Scientist: How does a small protein hold a surface that mixes exposed strand edges, greasy patches and charged side chains? The edges need hydrogen-bond partners, the patches need cover, and buried charges need compensation. Our target is a HotDog ACOT-type domain-containing protein from Planctomycetota, possibly just one domain of it.

The target sequence: MMPRDTNAHGTIFGGVILSYMDQAGAIGARHTLLAAGAREKPLVSVAIDRVEFLKPIYVGDVVSFITNVTRTGKTSLTVQIVVNADRKGESVEMTRGSITYVTVELGAEGHAPVNLDA

The starting minibinder: LKHKFKKFRIILRIPSLEEMRKRLENFASSYEKLPDSSEDYTVYRLRLKGGASVLIKVYNDGSQTVEPIDSSPNGEPIDYDSVNFDGIEPIPQ

A model of the two together, with the target as the first chain:
């Protein structure tokens, strides 16, 4: 049974924040590829580095995700995601992490990695 | 790619509890609470639709960590250029 809401201290479950980081990272990766002249391709998320959620995020918070591609391989991009929330009128970093994506060609028998610039 | 990469910013408001539950169900292919919780934290395992697995520890003070789990069957680094992603859904656009 998945948690439906916050933990005992009222903070948002880290898995939910991670899901937003993953979505933001994929959007950032796609925008980076398009800006470099590559065609849009499906992405899979293949690795997530350690993340620490030391500052609580609550329902209703306005949160920004700042993404930056920090490394590329032949078929992969690693995206840093910095997560900020508004606190007392200032943007405060709540957490950060890195997620690695692979561009793929879809297939019925599985998805094959393709070069970023294919 | 040889371009310097531009930062990209996304802003959203953290949604209702029901929307968060639905999001977690769409994000993970499996999700389970592990029985080896300690008095200091509870451990959850998530397997992502993209194939990666993580442990999430929720501590009594409300802090949390995401810990990667090695997904290589033999403990060696994964060569993502040669892996076929069978049974994995690409991230929605």
């Amino acid at each position: 049974m998945m948690p439906r809401d916050t933990n005992a201290h009222g903070t948002i479950f880290g898995g939910v924040i991670l899901s937003y980081m993953d979505q933001a990272g994929a959007i950032g990766a796609r925008h980076t590829l398009l800006a470099a002249g590559a065609r849009e391709k499906p992405l899979v998320s293949v690795a997530i580095d350690r993340v620490e959620f030391l500052k609580p995020i609550y329902v209703g918070d306005v949160v920004s995700f700042i993404t930056n591609v920090t490394r590329t391989g032949k078929t992969s991009l690693t995206v840093q995601i910095v997560v900020n929330a508004d606190r007392k009128g200032e943007s405060v970093e709540m957490t950060r992490g890195s997620i690695t994506y692979v561009t793929v060609e879809l297939g019925a028998e599985g998805h094959a990695p393709v070069n970023l610039d294919a | 790619l040889k371009h310097k990469f531009k930062k990209f910013r996304i802003i959203l408001r953290i949604p209702s509890l029901e929307e968060m539950r639905k999001r977690l169900e769409n994000f993970a292919s499996s999700y389970e609470k592990l029985p080896d919780s300690s008095e200091d934290y509870t451990v959850y395992r998530l397997r992502l639709k993209g194939g990666a697995s993580v442990l999430i520890k929720v501590y009594n003070d409300g802090s949390q960590t995401v810990e990667p789990i090695d997904s290589s069957p033999n403990g060696e680094p994964i060569d993502y250029d040669s892996v076929n992603f069978d049974g994995i859904e690409p991230i929605p656009q």

Colleague: Every structure and outcome here is computed, and none is a measurement. Each step is compared with the best design so far. The residues being replaced are the binder's, and the partners they touch are the target's.

Scientist: Take asparagine in place of Phe8 and of Arg23, with tyrosine in place of Glu25. Phe8 covers Ile27, Gly28 and His31, Arg23 hydrogen-bonds to Ser19 and Gln23, and Glu25 touches Met2. Is that a downgrade?

Colleague: No, a lateral move in the predictions, so the start stays. Asn8 loses Ile27 but keeps its backbone pairing with Thr67, Asn23 still bonds to Ser19 and Gln23, and Tyr25 touches Met2. Perhaps enough is preserved.

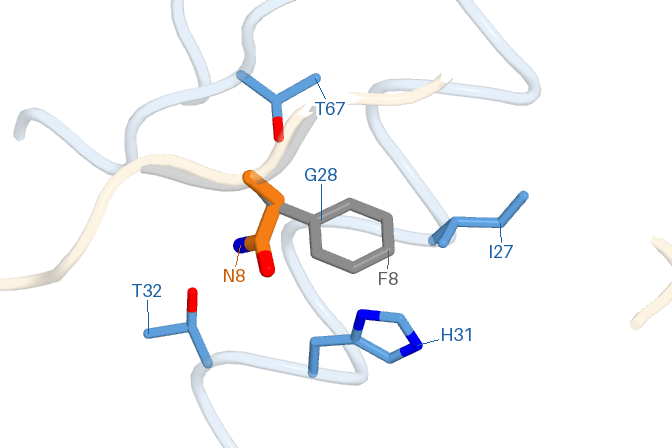
Asparagine in place of Phe8 near Ile27, His31 and Thr67, with the old side chain gray, the new one orange and target residues blue. In every panel, a dashed line is a polar contact in that particular model; the discussion ignores those that don't recur across predictions.

Scientist: Strand residue Val58 rests on Phe13. Which way would leucine in its place move binding?

Colleague: Neither way, as modelled. Leu58 touches Thr6 instead, apparently an even trade.

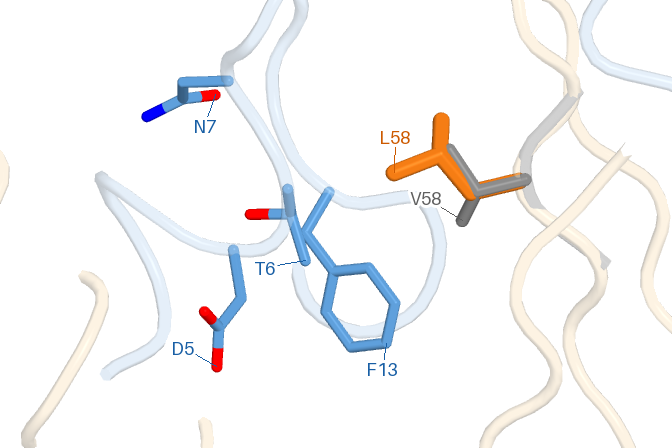
Leucine in place of Val58, with the target's Thr6 and Phe13.

Scientist: Consider methionine in place of Leu12, glycine in place of Arg13 and glutamate in place of Leu46. The originals contact Tyr20 and Phe65, Gly60, and Phe13, respectively. Bad news?

Colleague: Yes, predicted binding suffers. Met12 adds Ala24, Gly13 only grazes Asp61, and Glu46 leaves Phe13 to bond with Ser19. Glycine may loosen the strand, or the carboxylate may resent burial; neither is tested alone.

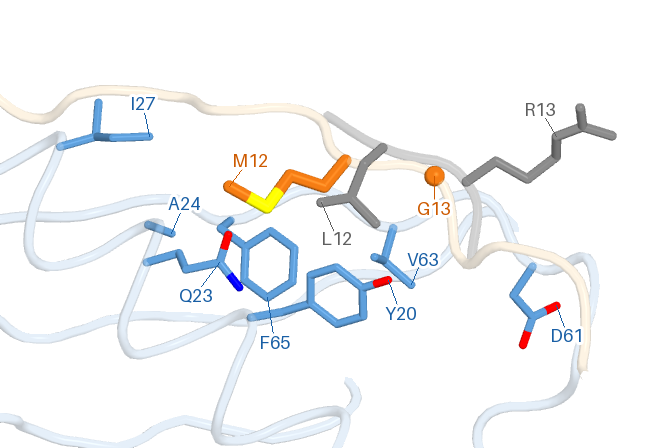
Methionine in place of Leu12 and glycine in place of Arg13, near the target's Tyr20, Asp61 and Phe65.

Scientist: Loop residue Gly50 skims Ser45 and Val46, while Ser63 skims Phe53 and Leu54. With serine in place of Gly50 and threonine in place of Ser63, should we expect improvement?

Colleague: Yes, improvement is expected, and both carry forward. Ser50 bonds to Ser45 through backbone and side chain, while Thr63 meets Leu54. Satisfying a strand edge and adding a methyl group could each help.

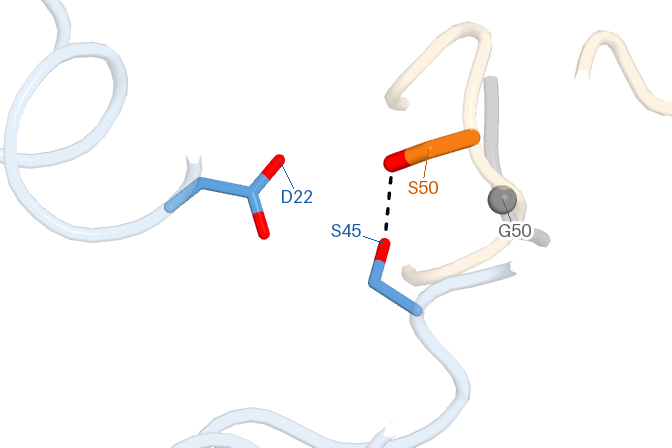
Serine in place of Gly50, beside the target's Asp22 and Ser45.

Scientist: Would tyrosine in place of Lys4 and asparagine in place of Gly62 strengthen the grip? Lys4 has no steady partner, and Gly62 brushes His9 and Thr11.

Colleague: No, the computed grip hardly changes. Tyr4 reaches Ala36 and Asn62 bonds to Asn7, but these additions may be too peripheral to matter.

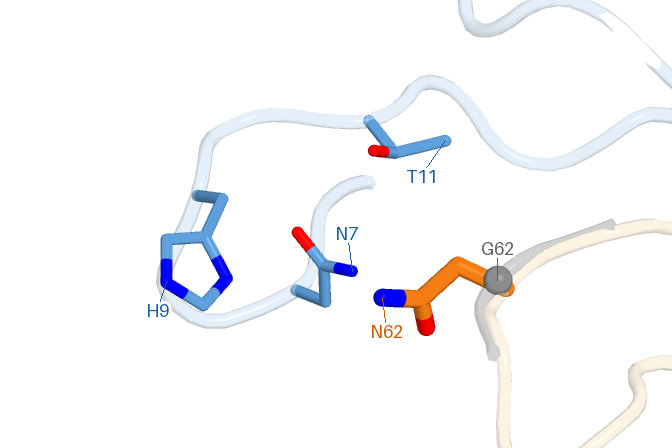
Asparagine in place of Gly62, near the target's Asn7, His9 and Thr11.

Scientist: Ile14 nestles among Ile12, Tyr20, Ile57, Tyr58, Val59 and Val63. Leu17 touches Val59, and Leu46 touches Phe13. Is alanine in place of Ile14, with glutamate in place of both leucines, a downgrade?

Colleague: Yes, a predicted downgrade. Ala14 keeps only Val59 and Asp61, Glu17 makes little contact, and Glu46 shifts to Gly15. Glu46 appears in both declines so far, making it a suspect, though the other replacements may contribute.

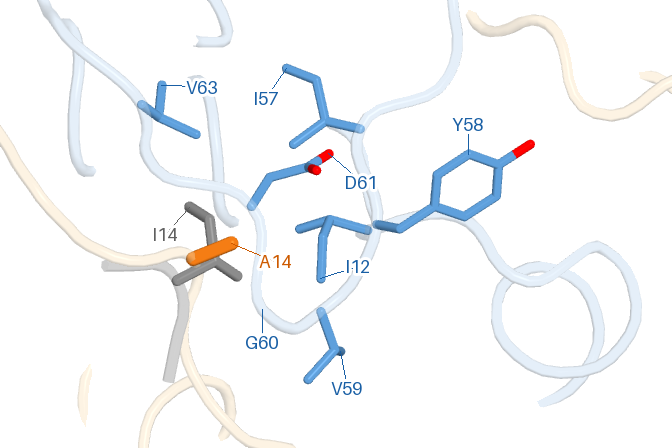
Alanine in place of Ile14, amid the target's Ile12, Ile57, Val59 and Val63.

Scientist: What direction do we get from arginine in place of Lys6 and of Lys7, plus tryptophan in place of Phe8? Lys6 is scarcely engaged, Lys7 lies on Ile66 and Asn68, and Phe8 on His31.

Colleague: Predicted binding stays put. The arginines behave much like the lysines, probably because their chemistry is similar, and Trp8 adds only Gly28.

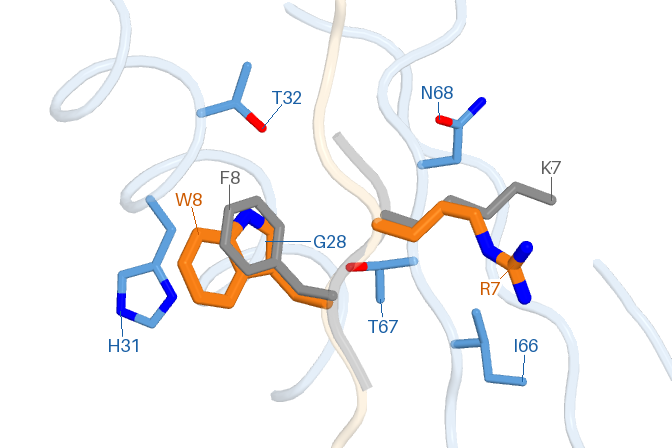
Tryptophan in place of Phe8 and arginine in place of Lys7, near the target's His31, Ile66 and Asn68.

Scientist: Lys2 has no lasting target contact. Is glutamine in its place bad news?

Colleague: No, the prediction is neutral, presumably because Gln2 finds no steady partner either.

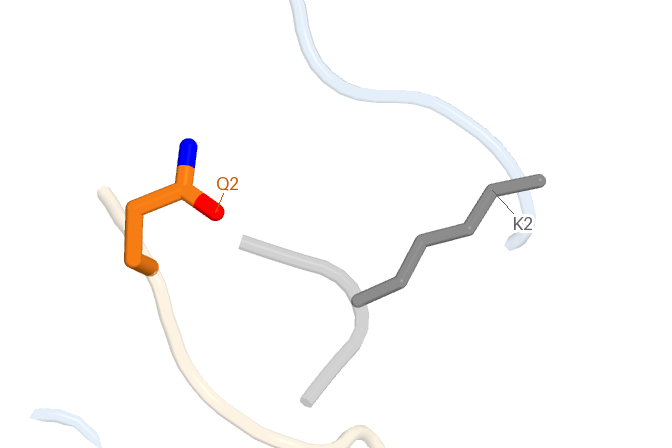
Glutamine in place of Lys2, with the old binder laid onto the new pose and no target residue near enough to draw.

Scientist: Should we expect improvement from arginine in place of Ile14 and histidine in place of Ile91? Ile14 occupies its hydrophobic cluster, and loop residue Ile91 covers Ala26 and Tyr101.

Colleague: No, expect no meaningful change. Arg14 touches only Gly60, while His91 adds hydrogen bonds to Asp22 and Ser45. Either gain offsets loss, or Ile14 matters less than its contacts suggest.

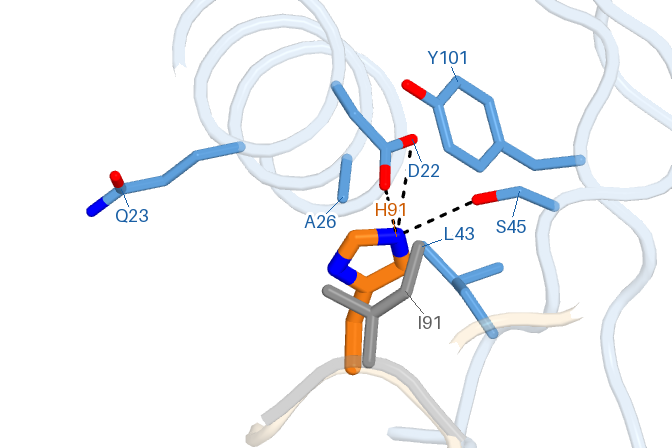
Histidine in place of Ile91, near the target's Asp22, Ala26, Ser45 and Tyr101.

Scientist: Strand residue Ile56 sits against Phe13. Would leucine in its place tighten the hold?

Colleague: No, the modelled hold is about the same. Leu56 keeps Phe13 and adds Gly14, while the binder's Leu46 loses Phe13. Either isomer seems to serve.

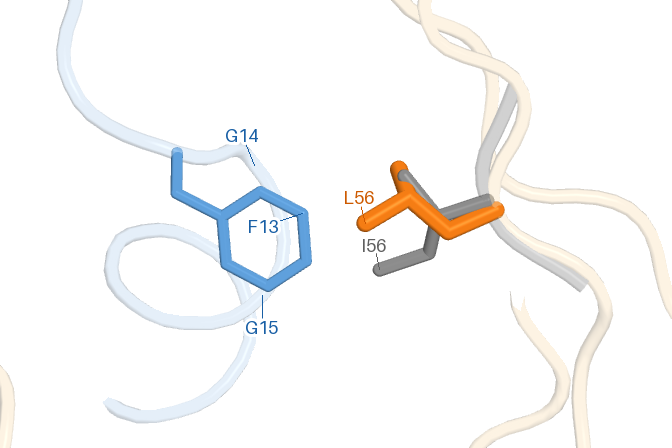
Leucine in place of Ile56, beside the target's Phe13, Gly14 and Gly15.

Scientist: Take tyrosine in place of Phe8, isoleucine in place of Leu12 and alanine in place of Gln64. Phe8 touches His31, Leu12 touches Tyr20 and Phe65, and Gln64 bonds to the backbone of Ile12 and Gly14. A downgrade?

Colleague: No, computationally a sideways move. Tyr8 bonds to the His31 backbone, and Ile12 in the binder keeps leucine's partners. Ala64 loses the side-chain bonds but still pairs with Phe53, so the changes may balance.

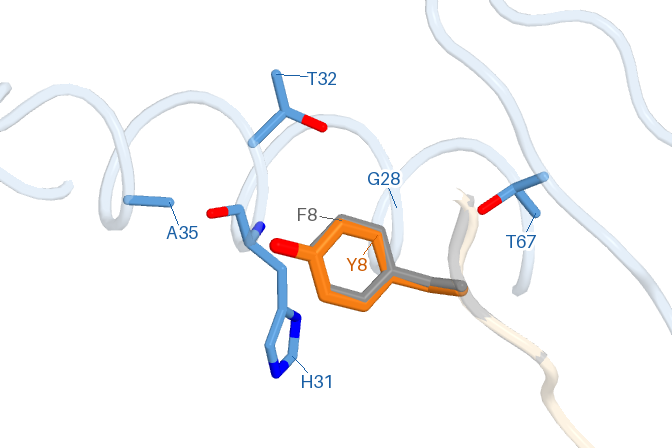
Tyrosine in place of Phe8, near the target's Gly28, His31 and Thr67.

Scientist: Loop residue Tyr80 lies on Val46 and Val102. Where would aspartate in its place send binding?

Colleague: Sharply upward in the prediction, and we keep it. Asp80 forms a salt bridge with Arg30, despite the like charge of Glu40 nearby. The binder's Gly75 now bonds to His111, and its Ile78 meets Ala26. I infer that a small polar residue lets the loop settle in a better position.

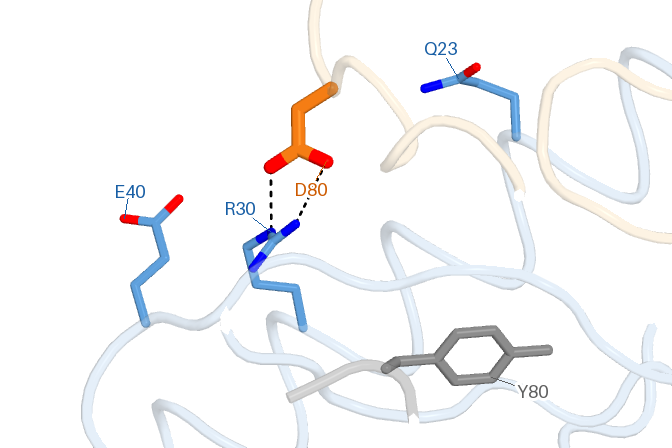
Aspartate in place of Tyr80, near the target's Gln23, Arg30 and Glu40, with the old binder laid onto the new pose.

Scientist: Phe8 still leans on His31. Is tyrosine in its place, alone, bad news?

Colleague: No, it is neutral as computed. The hydroxyl bonds to the His31 backbone, perhaps merely substituting for water.

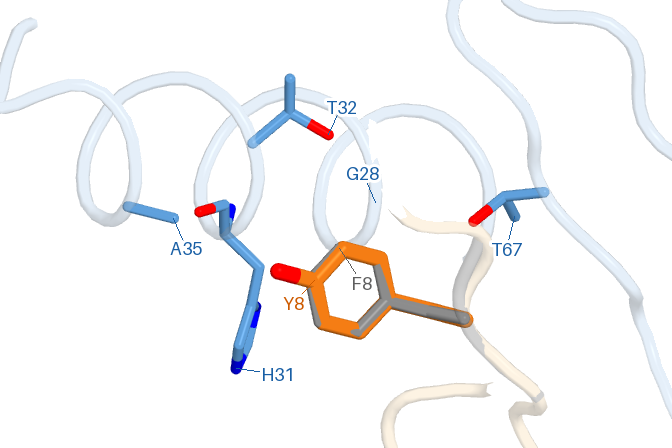
Tyrosine in place of Phe8, beside the target's His31, Thr32 and Ala35.

Scientist: Suppose we combine tyrosine in place of Phe8, phenylalanine in place of Ile10 and asparagine in place of Arg23. Phe8 touches His31, Ile10 covers Ala24 and Ile27, and Arg23 bonds to Ser19 and Gln23. Should the binder improve?

Colleague: Yes, it is predicted to, and all three carry forward. Phe10 extends the coverage to Gly28 and Thr67, Tyr8 bonds to His31, and Asn23 keeps Gln23. The larger ring at position 10 may fill space between the target's helix and strand, but it is never tested alone.

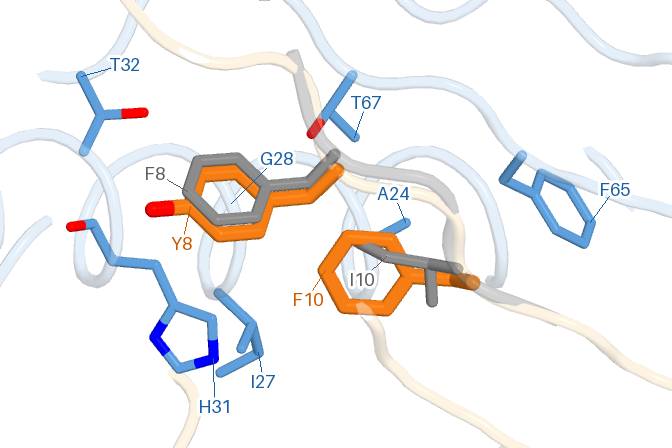
Phenylalanine in place of Ile10 and tyrosine in place of Phe8, near the target's Ala24, Ile27, His31 and Thr67.

Scientist: Asp80 touches Ile27 and pairs with Arg30. Would serine in its place strengthen the grip?

Colleague: No, predicted binding stays roughly level, so Asp80 remains. Ser80 hydrogen-bonds to Arg30, suggesting that being small and polar matters more here than being charged.

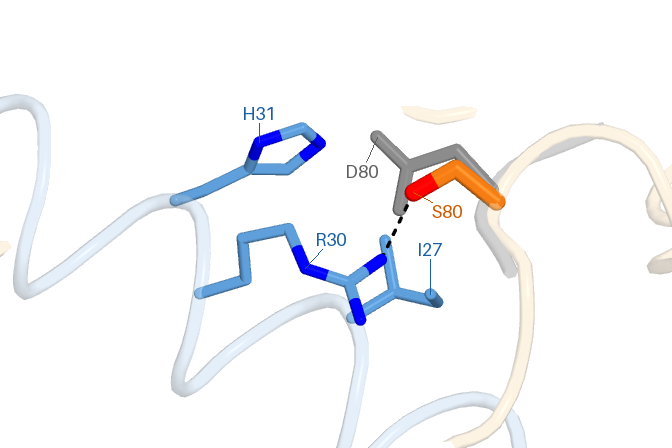
Serine in place of Asp80, near the target's Ile27, Arg30 and His31.

Scientist: Helix residue Met20 contacts Ile12 and Val16. Is leucine in its place a downgrade?

Colleague: No, the models put them about even. Leu20 keeps both partners and adds Tyr20, so either greasy side chain appears adequate.

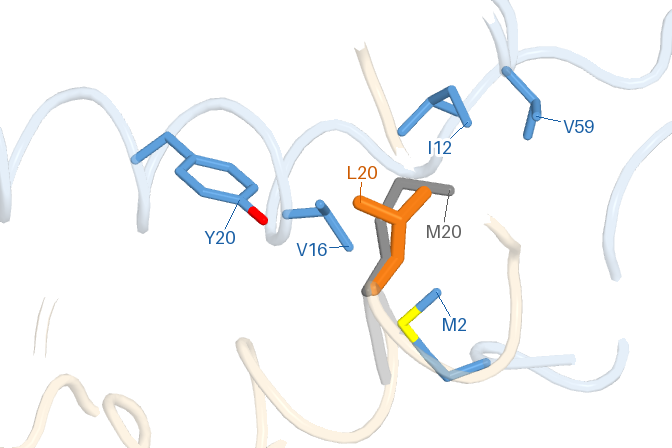
Leucine in place of Met20, near the target's Ile12, Val16 and Tyr20.

Scientist: Which direction follows from alanine in place of Ile11 and of Leu48, with lysine in place of Ile56? Ile11 is loosely engaged, Leu48 rests on Ser19 and Asp22, and Ile56 on Phe13.

Colleague: Downward, by prediction. Ala11 remains marginal, Ala48 loses steady contact, and Lys56 leaves Phe13 for Gly14 and a bond to the Thr11 backbone. Lost packing and a charge beside a greasy patch are plausible causes, though we cannot separate them.

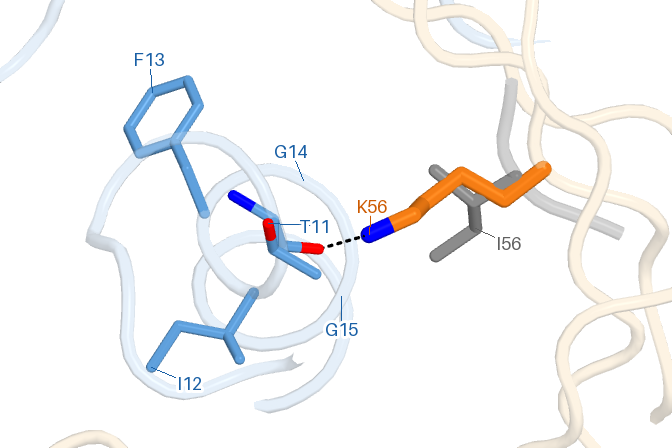
Lysine in place of Ile56, near the target's Thr11, Phe13 and Gly14.

Scientist: Which design comes out best overall?

Colleague: The one carrying Tyr8, Phe10, Asn23, Ser50, Thr63 and Asp80. Its interface is modelled with confidence, and it is predicted to bind far better than the start.

Its sequence: LKHKFKKYRFILRIPSLEEMRKNLENFASSYEKLPDSSEDYTVYRLRLKSGASVLIKVYNDGTQTVEPIDSSPNGEPIDDDSVNFDGIEPIPQ

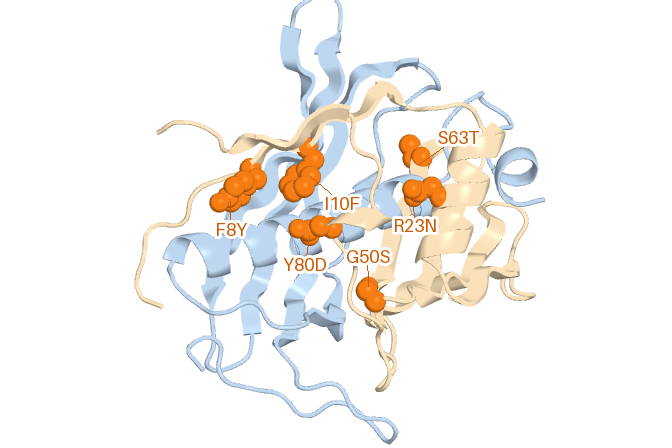
The final complex, with the target pale blue, the binder pale orange and side chains that differ from the start as orange spheres.

Scientist: So what does this target want?

Colleague: The predictions favor backbone pairing along its strand edges: binder positions 8 to 14 against the stretch from Gly60 to Thr67, positions 64 and 66 against Phe53 and Val51, and Ser50 against Ser45. They favor hydrophobic side chains at binder positions 10, 12, 20, 56 and 58, with an aromatic ring plausible at 10 and considerable freedom at 8. The clearest preference is for a small polar residue over tyrosine at 80, facing the target's Arg30.

Extra peripheral contacts bring little predicted benefit. Avoid charges at binder positions 46 and 56, near the target's Phe13, and be wary of trimming Leu48, although those warnings rest on combined replacements.